# A nanobody against a Bacillota BFN domain

A tyrosine in a loop near the C-terminus is the landmark of this site on a BFN domain-containing protein from Bacillota. The binder is a 114-residue nanobody, numbered sequentially along its chain. All structures, and every gain, loss or tie described here, come from computation rather than measurement.

Target sequence: MIEMYVLNVAFFQEGGGFAVLLCDKNNKMVLPIFIGPLEAQSIALALEKQQLPRPITHDLMVNIFQKFGISIQKVVITDIKDGTYYAELYLKDYNNVISVIDSRPSDAIALALRTNSPIYMAPKLIEFTYKYEELIPQ

Starting nanobody: QVQLQESGGGLVQAGGSLRLSCAASGSDVGYFVAGWYRQAPGKQREFVAISMGLKINYAGSVKGRFTISRDNAKNTVYLQMNSLEPEDTAVYYCNVLTPGGKYWGQGTQVTVSA

Modelled complex:
Amino acid sequence: MIEMYVLNVAFFQEGGGFAVLLCDKNNKMVLPIFIGPLEAQSIALALEKQQLPRPITHDLMVNIFQKFGISIQKVVITDIKDGTYYAELYLKDYNNVISVIDSRPSDAIALALRTNSPIYMAPKLIEFTYKYEELIPQ
Amino acid sequence: QVQLQESGGGLVQAGGSLRLSCAASGSDVGYFVAGWYRQAPGKQREFVAISMGLKINYAGSVKGRFTISRDNAKNTVYLQMNSLEPEDTAVYYCNVLTPGGKYWGQGTQVTVSA
Repeated sequence: MIEMYVLNVAFFQEGGGFAVLLCDKNNKMVLPIFIGPLEAQSIALALEKQQLPRPITHDLMVNIFQKFGISIQKVVITDIKDGTYYAELYLKDYNNVISVIDSRPSDAIALALRTNSPIYMAPKLIEFTYKYEELIPQ
Repeated sequence: QVQLQESGGGLVQAGGSLRLSCAASGSDVGYFVAGWYRQAPGKQREFVAISMGLKINYAGSVKGRFTISRDNAKNTVYLQMNSLEPEDTAVYYCNVLTPGGKYWGQGTQVTVSA
């Protein structure tokens, strides 16, 4: 598994959409993952450490986890099937039991950023990456 | 699934120009990233140009001579190649990233004679 960080959220005017850009720790490759506008907003808020006056869905989920002694161990972007990226959310409960929950990457990333949890990419997804220097001018 | 078809390659004299086209077709033709790569005989494929939203980047060897552009109504990506040099001789491949994945064309040959 390859550890990743969230580089940014990008808006694509030509296609009318958003992508979260995941980058490896050595700034060699970037995985763009297409996401919805609300998910892009949630990720952007977490990246900039901004809070709205009321908790949004991902804030509420973190509050629930904290209330019940649940911690996020890691997030893994695992696969792409028919244009959909898949993620796994690794949760540890108050009994130290690990559960793996299917998640959209957007939700898993939004939660990982709020909890400072590590994000990983499965090596099979390398073929969907671009070189960092190709996307990010030096 | 997306299919990419490059066209516009051919033989041209040094200093000449060509315009490559890459037409996308299929169920999933909206794309956010489009790029051009090239492979000369006996060499590894190398980056030429990429467009991601409003961001455009070029390989240093083609900057100022080549221009990537796109026509969203036709789902077509272009590479305008000016001031061609013999070192630009290669098979040129287009690449797009769509919600459905990353796709490559089969390539078009560009040959620049001295």

Initially, the binder's Val33, Ile50, Asn95, Leu97 and Lys102 surround that landmark, target Tyr130. Nearby, the binder's Met52 lies against target Phe12, Leu21 and Leu135, while its framework residues Tyr37 and Phe47 meet target Glu134. Each step introduces substitutions into the baseline, the best nanobody so far.

## The surroundings of target Tyr130

Given G53L/N95R, the variant is expected to fall far short of the baseline in binding. No reliable complex emerges. In the baseline, Gly53 of CDR2 grazes target Phe12, and Asn95 of CDR3 hydrogen-bonds to target Tyr130. Either larger side chain could disrupt that fit.

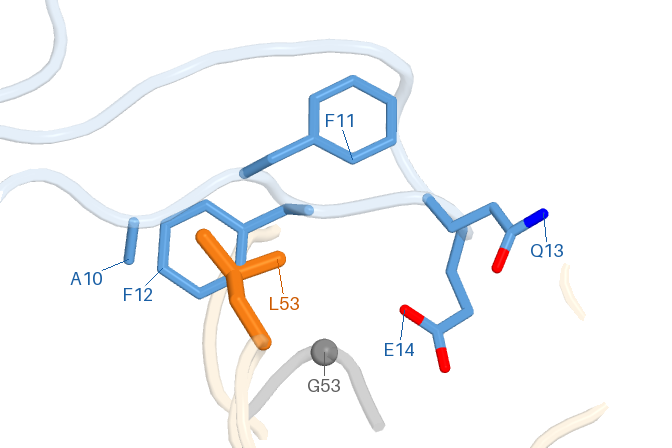
G53L, laid onto the earlier pose near target Phe11, Phe12 and Gln13, with the old side chain gray, the new one orange and target residues blue. Only one of the repeated predictions is pictured each time, with dashes for its possible hydrogen bonds; a bond that most other predictions lack is treated as absent in the text.

For L54E/L97M, the predicted advantage goes to the variant, which becomes the baseline. Position 54 only brushes target Gln13 with either residue. Met97 keeps leucine's contacts with target Pro32 and Tyr130 and also reaches Phe128, plausibly because it is longer and more flexible. Binder Phe32 gains target Pro32, while binder Arg70 leaves target Glu14. Neither substitution can be credited alone.

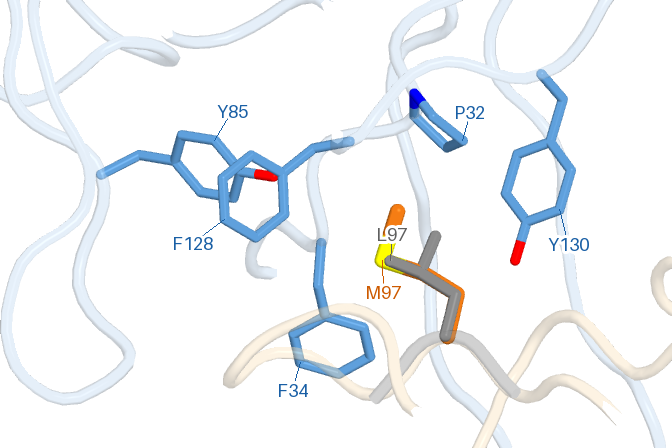
L97M beside target Pro32, Phe128 and Tyr130.

V33Q/M52A/E54L/P99S is predicted to make the nanobody a much poorer binder. The variant has no dependable pose. Val33 in CDR1 had rested on target Tyr130, and Met52 on target Phe12, Leu21 and Leu135. Making one polar and shortening the other probably weakens this hydrophobic centre, although the other two substitutions may contribute.

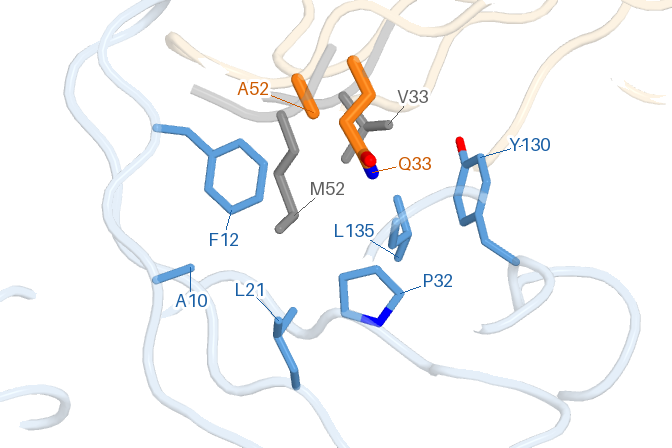
M52A and V33Q among target Phe12, Leu21, Tyr130 and Leu135.

The I50A/P99V variant shows reduced binding in the model. Valine preserves proline's contact with target Phe34, but Ala50 loses target Tyr130 and scarcely reaches Leu135. The binder's Met52 and Met97 also lose target Phe12 and Phe128, respectively. A gap left by the isoleucine is a plausible cause.

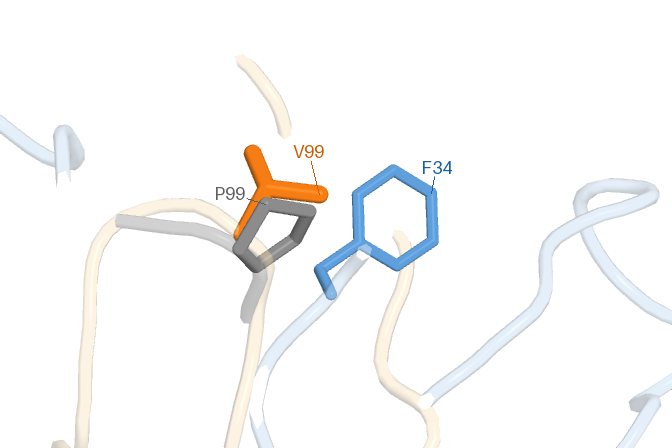
P99V beside target Phe34.

The computed affinity of M52Y/K102R comes out far behind the baseline. Arg102 reproduces lysine's packing on target Phe128 and Tyr130 and its hydrogen bond to the Thr129 backbone. Tyr52 gains a bond to the backbone of target Leu135 but gives up Phe12 and Leu21, suggesting that its rigid ring fits this patch poorly.

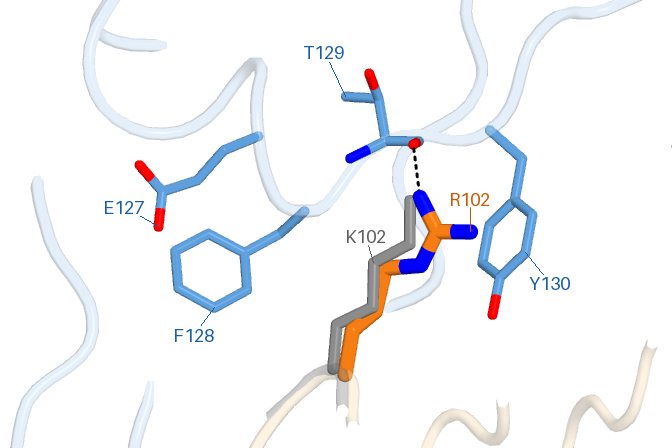
K102R beside target Phe128, Thr129 and Tyr130.

## The target's glycine-rich turn and neighbouring strands

With Y31D/K55T/T98D/P99S, the modelled grip tightens, and all four substitutions enter the baseline. Tyr31 in CDR1 had no stable partner, whereas Asp31 lies against target Phe12 and Gly15 and hydrogen-bonds to the backbone of Gly15 and Gly17. A short carboxylate suits exposed backbone amides, making this the likeliest contributor. Thr55 and Asp98 make only glancing contacts, and Ser99 retains target Phe34. The gain comes despite binder Phe32 losing target Phe12, Ala19 and Pro32.

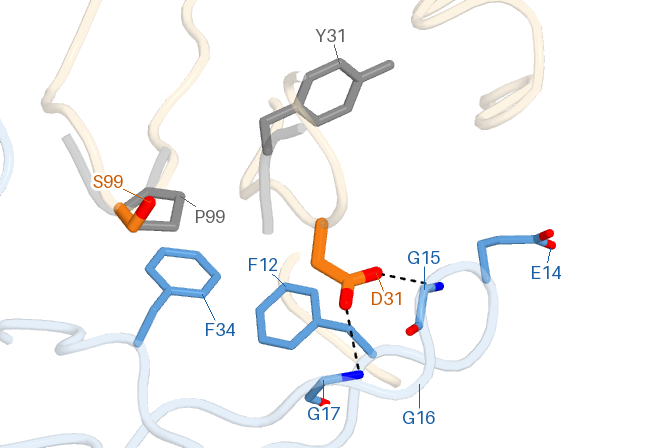
Y31D and P99S near target Phe12, Gly15, Gly17 and Phe34, with the old binder laid onto the new pose.

Given G53Y/K102V, binding is expected to fall well below the baseline. No trustworthy pose is found. Tyrosine adds bulk where glycine skimmed target Phe11 and Phe12. Valine lacks both the reach that lysine uses along target Phe128 and Tyr130 and the amine that can bond to Thr129.

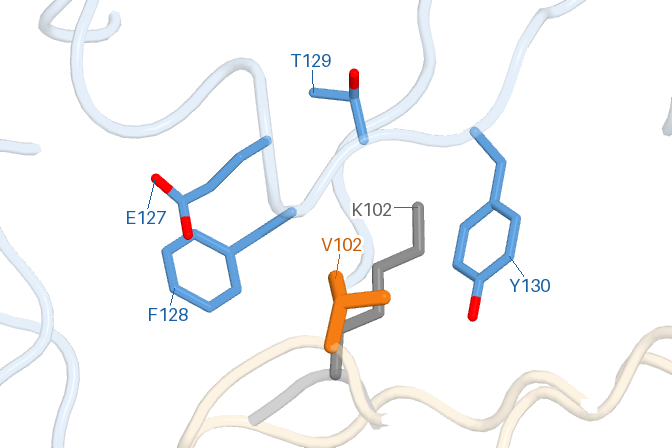
K102V, laid onto the earlier pose near target Phe128, Thr129 and Tyr130.

For D31F/I50T/G100L/G101L, the prediction strongly favors the baseline. Phe31 forfeits aspartate's backbone bonds and, like the original tyrosine, finds no lasting contact. Thr50 bonds to the backbone of target Glu134 but leaves Tyr130. The new CDR3 leucines reach target Gly83 and Phe128, and binder Phe32 regains target Phe12, apparently without compensating.

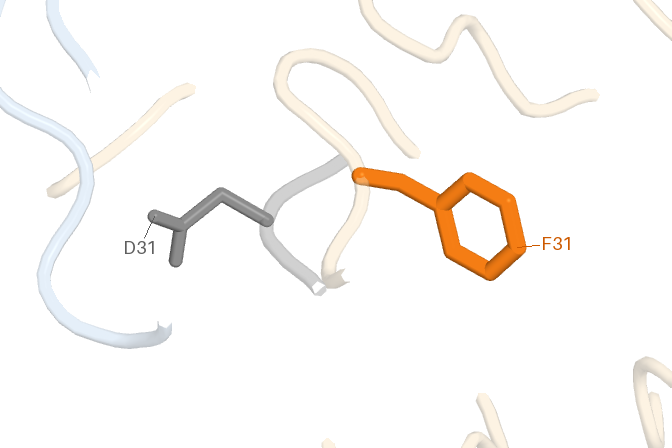
D31F, with the old binder laid onto the new pose and no target residue close enough to be drawn.

Relative to the baseline, D31R/D98M gives a poorer predicted binder. Arg31 lies against target Gly17 and Phe34 but makes neither of aspartate's backbone bonds, consistent with a turn that prefers a hydrogen-bond acceptor. Position 98 remains at the fringe of target Phe34.

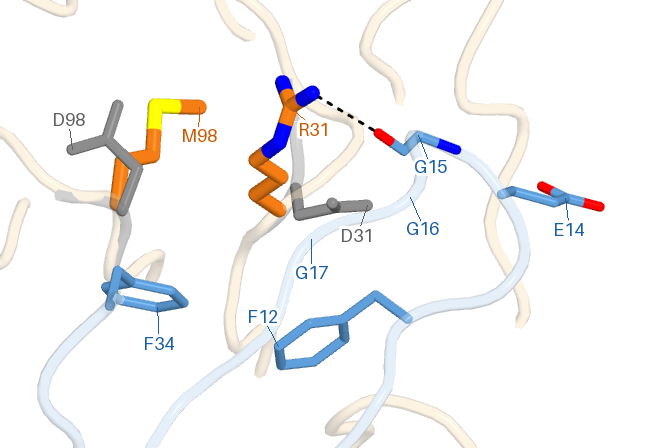
D31R and D98M near target Gly15, Gly17 and Phe34.

The S99E/G100T variant shows essentially unchanged binding in the model, and the baseline stands. Glu99 contacts target Phe34 as serine does, while Thr100 sits more closely against target Gly83 than glycine does. This part of CDR3 seems tolerant of side-chain chemistry.

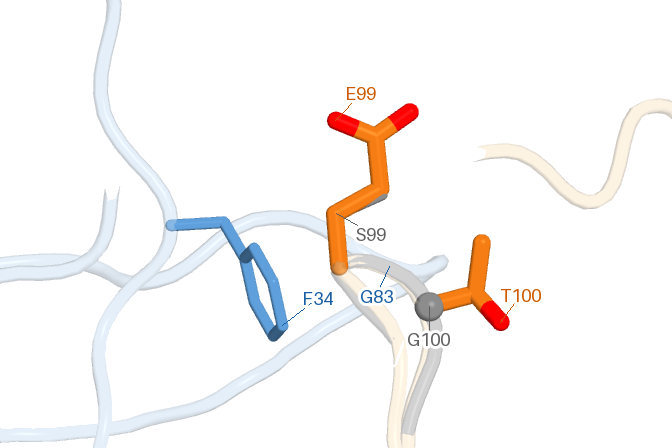
S99E and G100T beside target Phe34 and Gly83.

The predicted affinity of V33Q/D98T trails the baseline by a wide margin. Val33 now contacts target Phe12 and Tyr130, but glutamine keeps only Phe12. Binder Asp31 loses target Phe12 and its bond to Gly15, and binder Met52 loses target Leu21, though binder Met97 gains target Phe34. Since position 98 stays marginal, a polar amide among aromatic rings is the likelier problem.

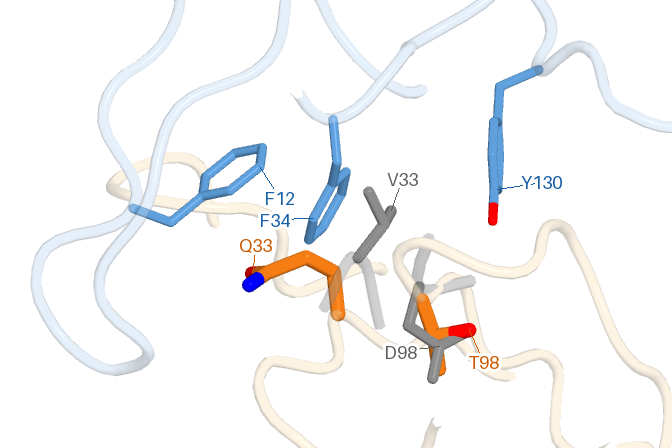
V33Q and D98T near target Phe12, Phe34 and Tyr130.

## CDR2, CDR3 and the flanks of the site

With I50D/G53A/N57D/S99R, the computed grip loosens sharply. The model cannot place this variant with confidence. Ile50 had covered target Tyr130 and Leu135, and Asn57 had bonded to the backbone of target Glu134 and Ile136. Two new carboxylates near target Glu133 and Glu134 could be repelled, though the effects of Ala53 and Arg99 cannot be separated out.

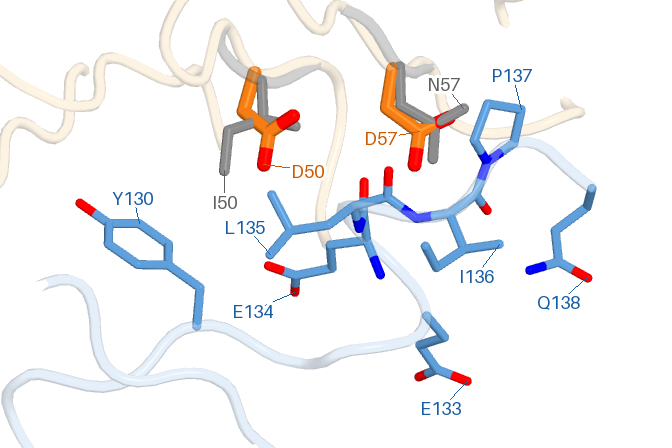
N57D and I50D, laid onto the earlier pose near target Tyr130, Glu133, Glu134 and Leu135.

Given G53A/G101R, the variant is expected to bind far more weakly than the baseline. Ala53 makes closer contact with target Phe12, and Arg101 only grazes target Phe128. Elsewhere, the binder's Tyr37, Asn72 and Ser99 lose their packing on target Glu134, Glu14 and Phe34, respectively. Such scattered losses suggest a shift of the whole nanobody.

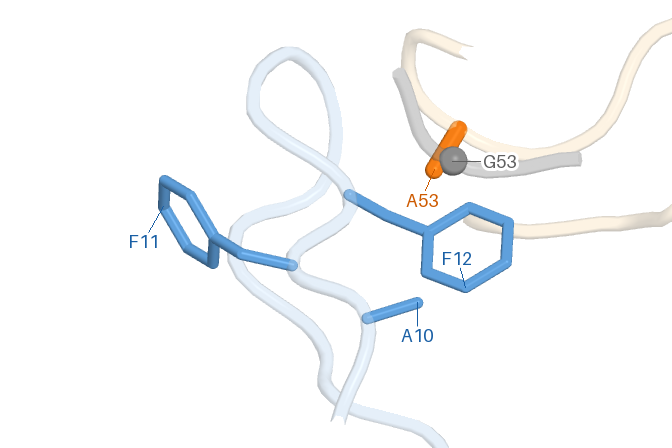
G53A beside target Ala10, Phe11 and Phe12.

For G53D/D98L, the predicted advantage lies with the baseline. Asp53 settles against target Phe11 and Phe12, while Leu98 remains peripheral. Binder Glu54 and the Met97 backbone gain hydrogen bonds to target Gln13 and Tyr130, but binder Tyr37 again loses its packing on target Glu134. The contacts do not clearly explain the decline; glycine may permit a loop shape that other residues strain.

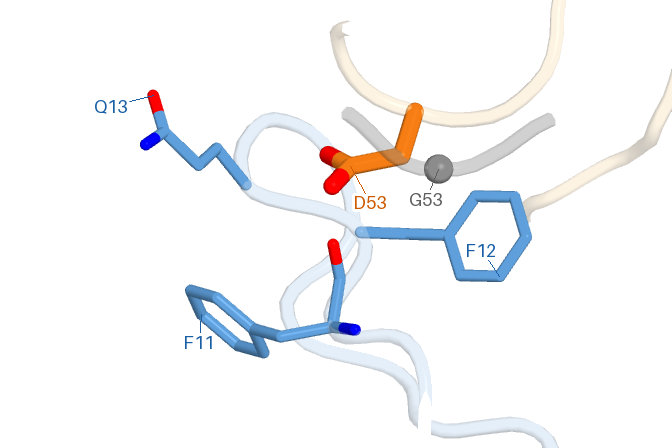
G53D beside target Phe11, Phe12 and Gln13.

I50A/G53P/G100T/K102R is predicted to make a much poorer binder. No credible complex is obtained. Thr100 has been tolerated in another pairing, so suspicion falls more on the shortened side chain beside target Tyr130 and the rigid proline in CDR2. A cost from Arg102 remains possible.

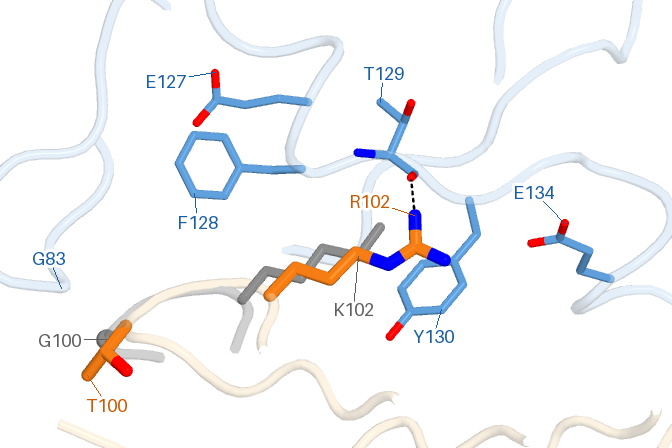
K102R and G100T near target Gly83, Phe128, Thr129 and Tyr130.

The M97D/K102H variant shows greatly reduced binding in the model. Asp97 keeps target Tyr130 but loses Pro32 and Phe128, placing a charge on a nonpolar surface. His102 still meets both target rings but lacks lysine's bond to the Thr129 backbone. A new bond from binder Glu54 to target Gln13 appears insufficient to offset these losses.

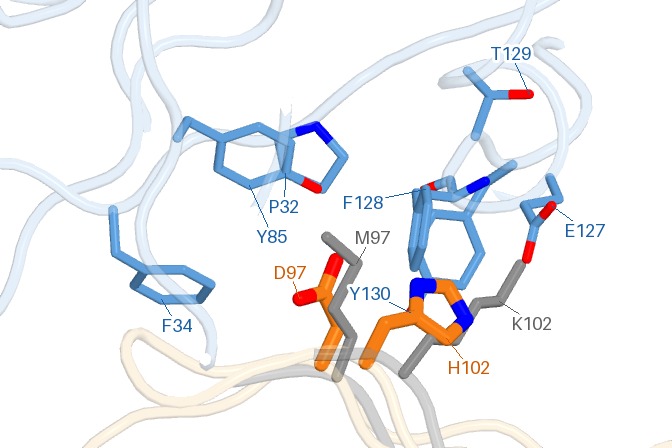
M97D and K102H among target Pro32, Phe128, Thr129 and Tyr130.

## The surface around target Phe12

The computed affinity of D28T/M52I/E54L/S99P comes out about even, so the baseline is retained. Ile52 keeps target Leu21 and trades Tyr130 and Leu135 for Phe12 and Pro32, suggesting that another sizeable aliphatic residue can serve here. Leu54 rests on target Phe11 and forms a backbone-to-backbone hydrogen bond with it. Pro99 keeps target Phe34, and position 28 has no stable contact in either form.

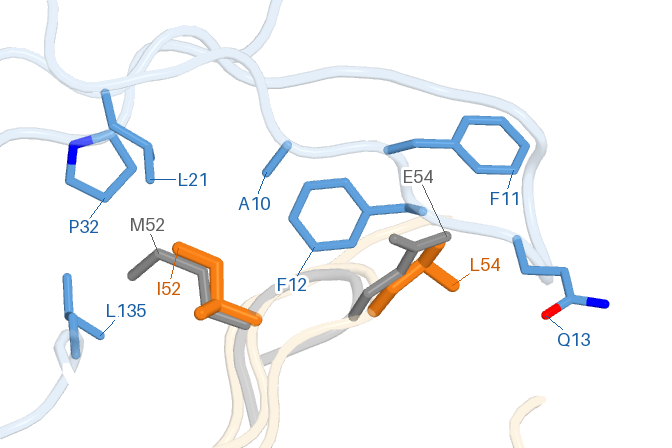
M52I and E54L near target Phe11, Phe12, Leu21 and Pro32.

With G30I/V33I, the predicted grip tightens, and the variant becomes the baseline. Ile30 reaches target Glu14, where glycine had no stable contact. Ile33 keeps valine's contacts with target Phe12 and Tyr130 and adds Pro32 and Phe34, so its extra carbon plausibly fills space between them. Binder Met52 gains target Ala10, while binder Met97 loses target Phe128. The two isoleucines are not tested separately.

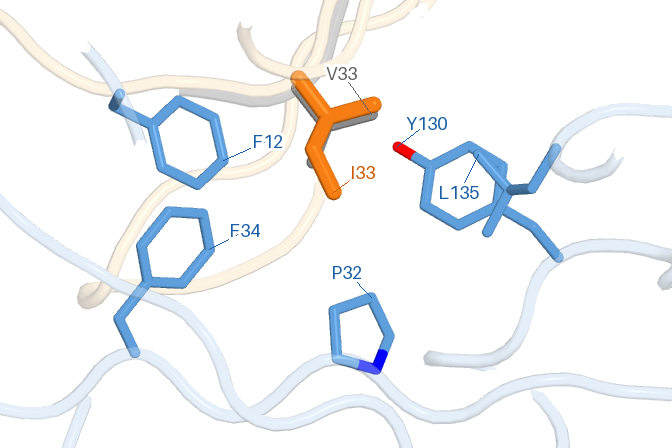
V33I among target Phe12, Pro32, Phe34 and Tyr130.

## What the predictions favor

The best design carries G30I/Y31D/V33I/L54E/K55T/L97M/T98D/P99S. It is predicted to bind far better than the starting nanobody, with a confidently modelled interface.

Final nanobody: QVQLQESGGGLVQAGGSLRLSCAASGSDVIDFIAGWYRQAPGKQREFVAISMGETINYAGSVKGRFTISRDNAKNTVYLQMNSLEPEDTAVYYCNVMDSGGKYWGQGTQVTVSA

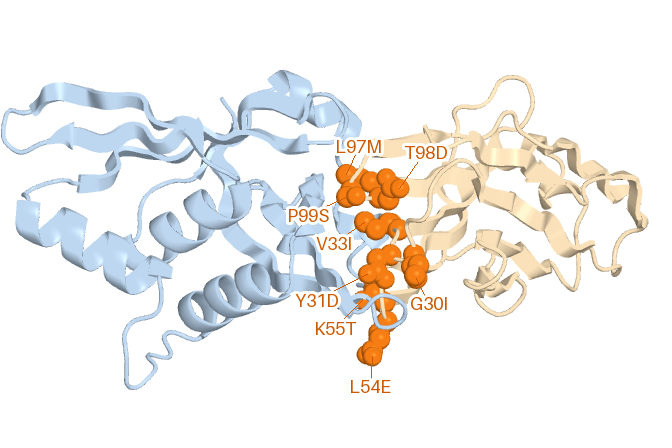
The final complex, with the target pale blue, the binder pale orange and side chains that differ from the start shown as orange spheres.

Because substitutions always come in groups, preferences at single positions are inferences. The predictions favor aliphatic side chains over the target's Phe12, Leu21, Pro32, Phe34, Tyr130 and Leu135: isoleucine at binder positions 33 and 50, methionine or possibly isoleucine at 52, and methionine at 97.

Around this core, they favor precise hydrogen bonds. Binder Asp31 engages the backbone of target Gly15 and Gly17, despite the like charge of nearby Glu14, against which binder Ile30 rests. The binder's Asn95 bonds to target Tyr130, its Lys102 to the Thr129 backbone, its Tyr37 to Glu134, and its Asn57 to the backbone of Glu133 and Glu134.

Binder positions 54, 99 and 100 appear more permissive. The predictions argue against replacing binder Gly53, putting aromatic or basic residues at 31, adding acids beside target Glu134, and placing small, polar or charged side chains in the hydrophobic core.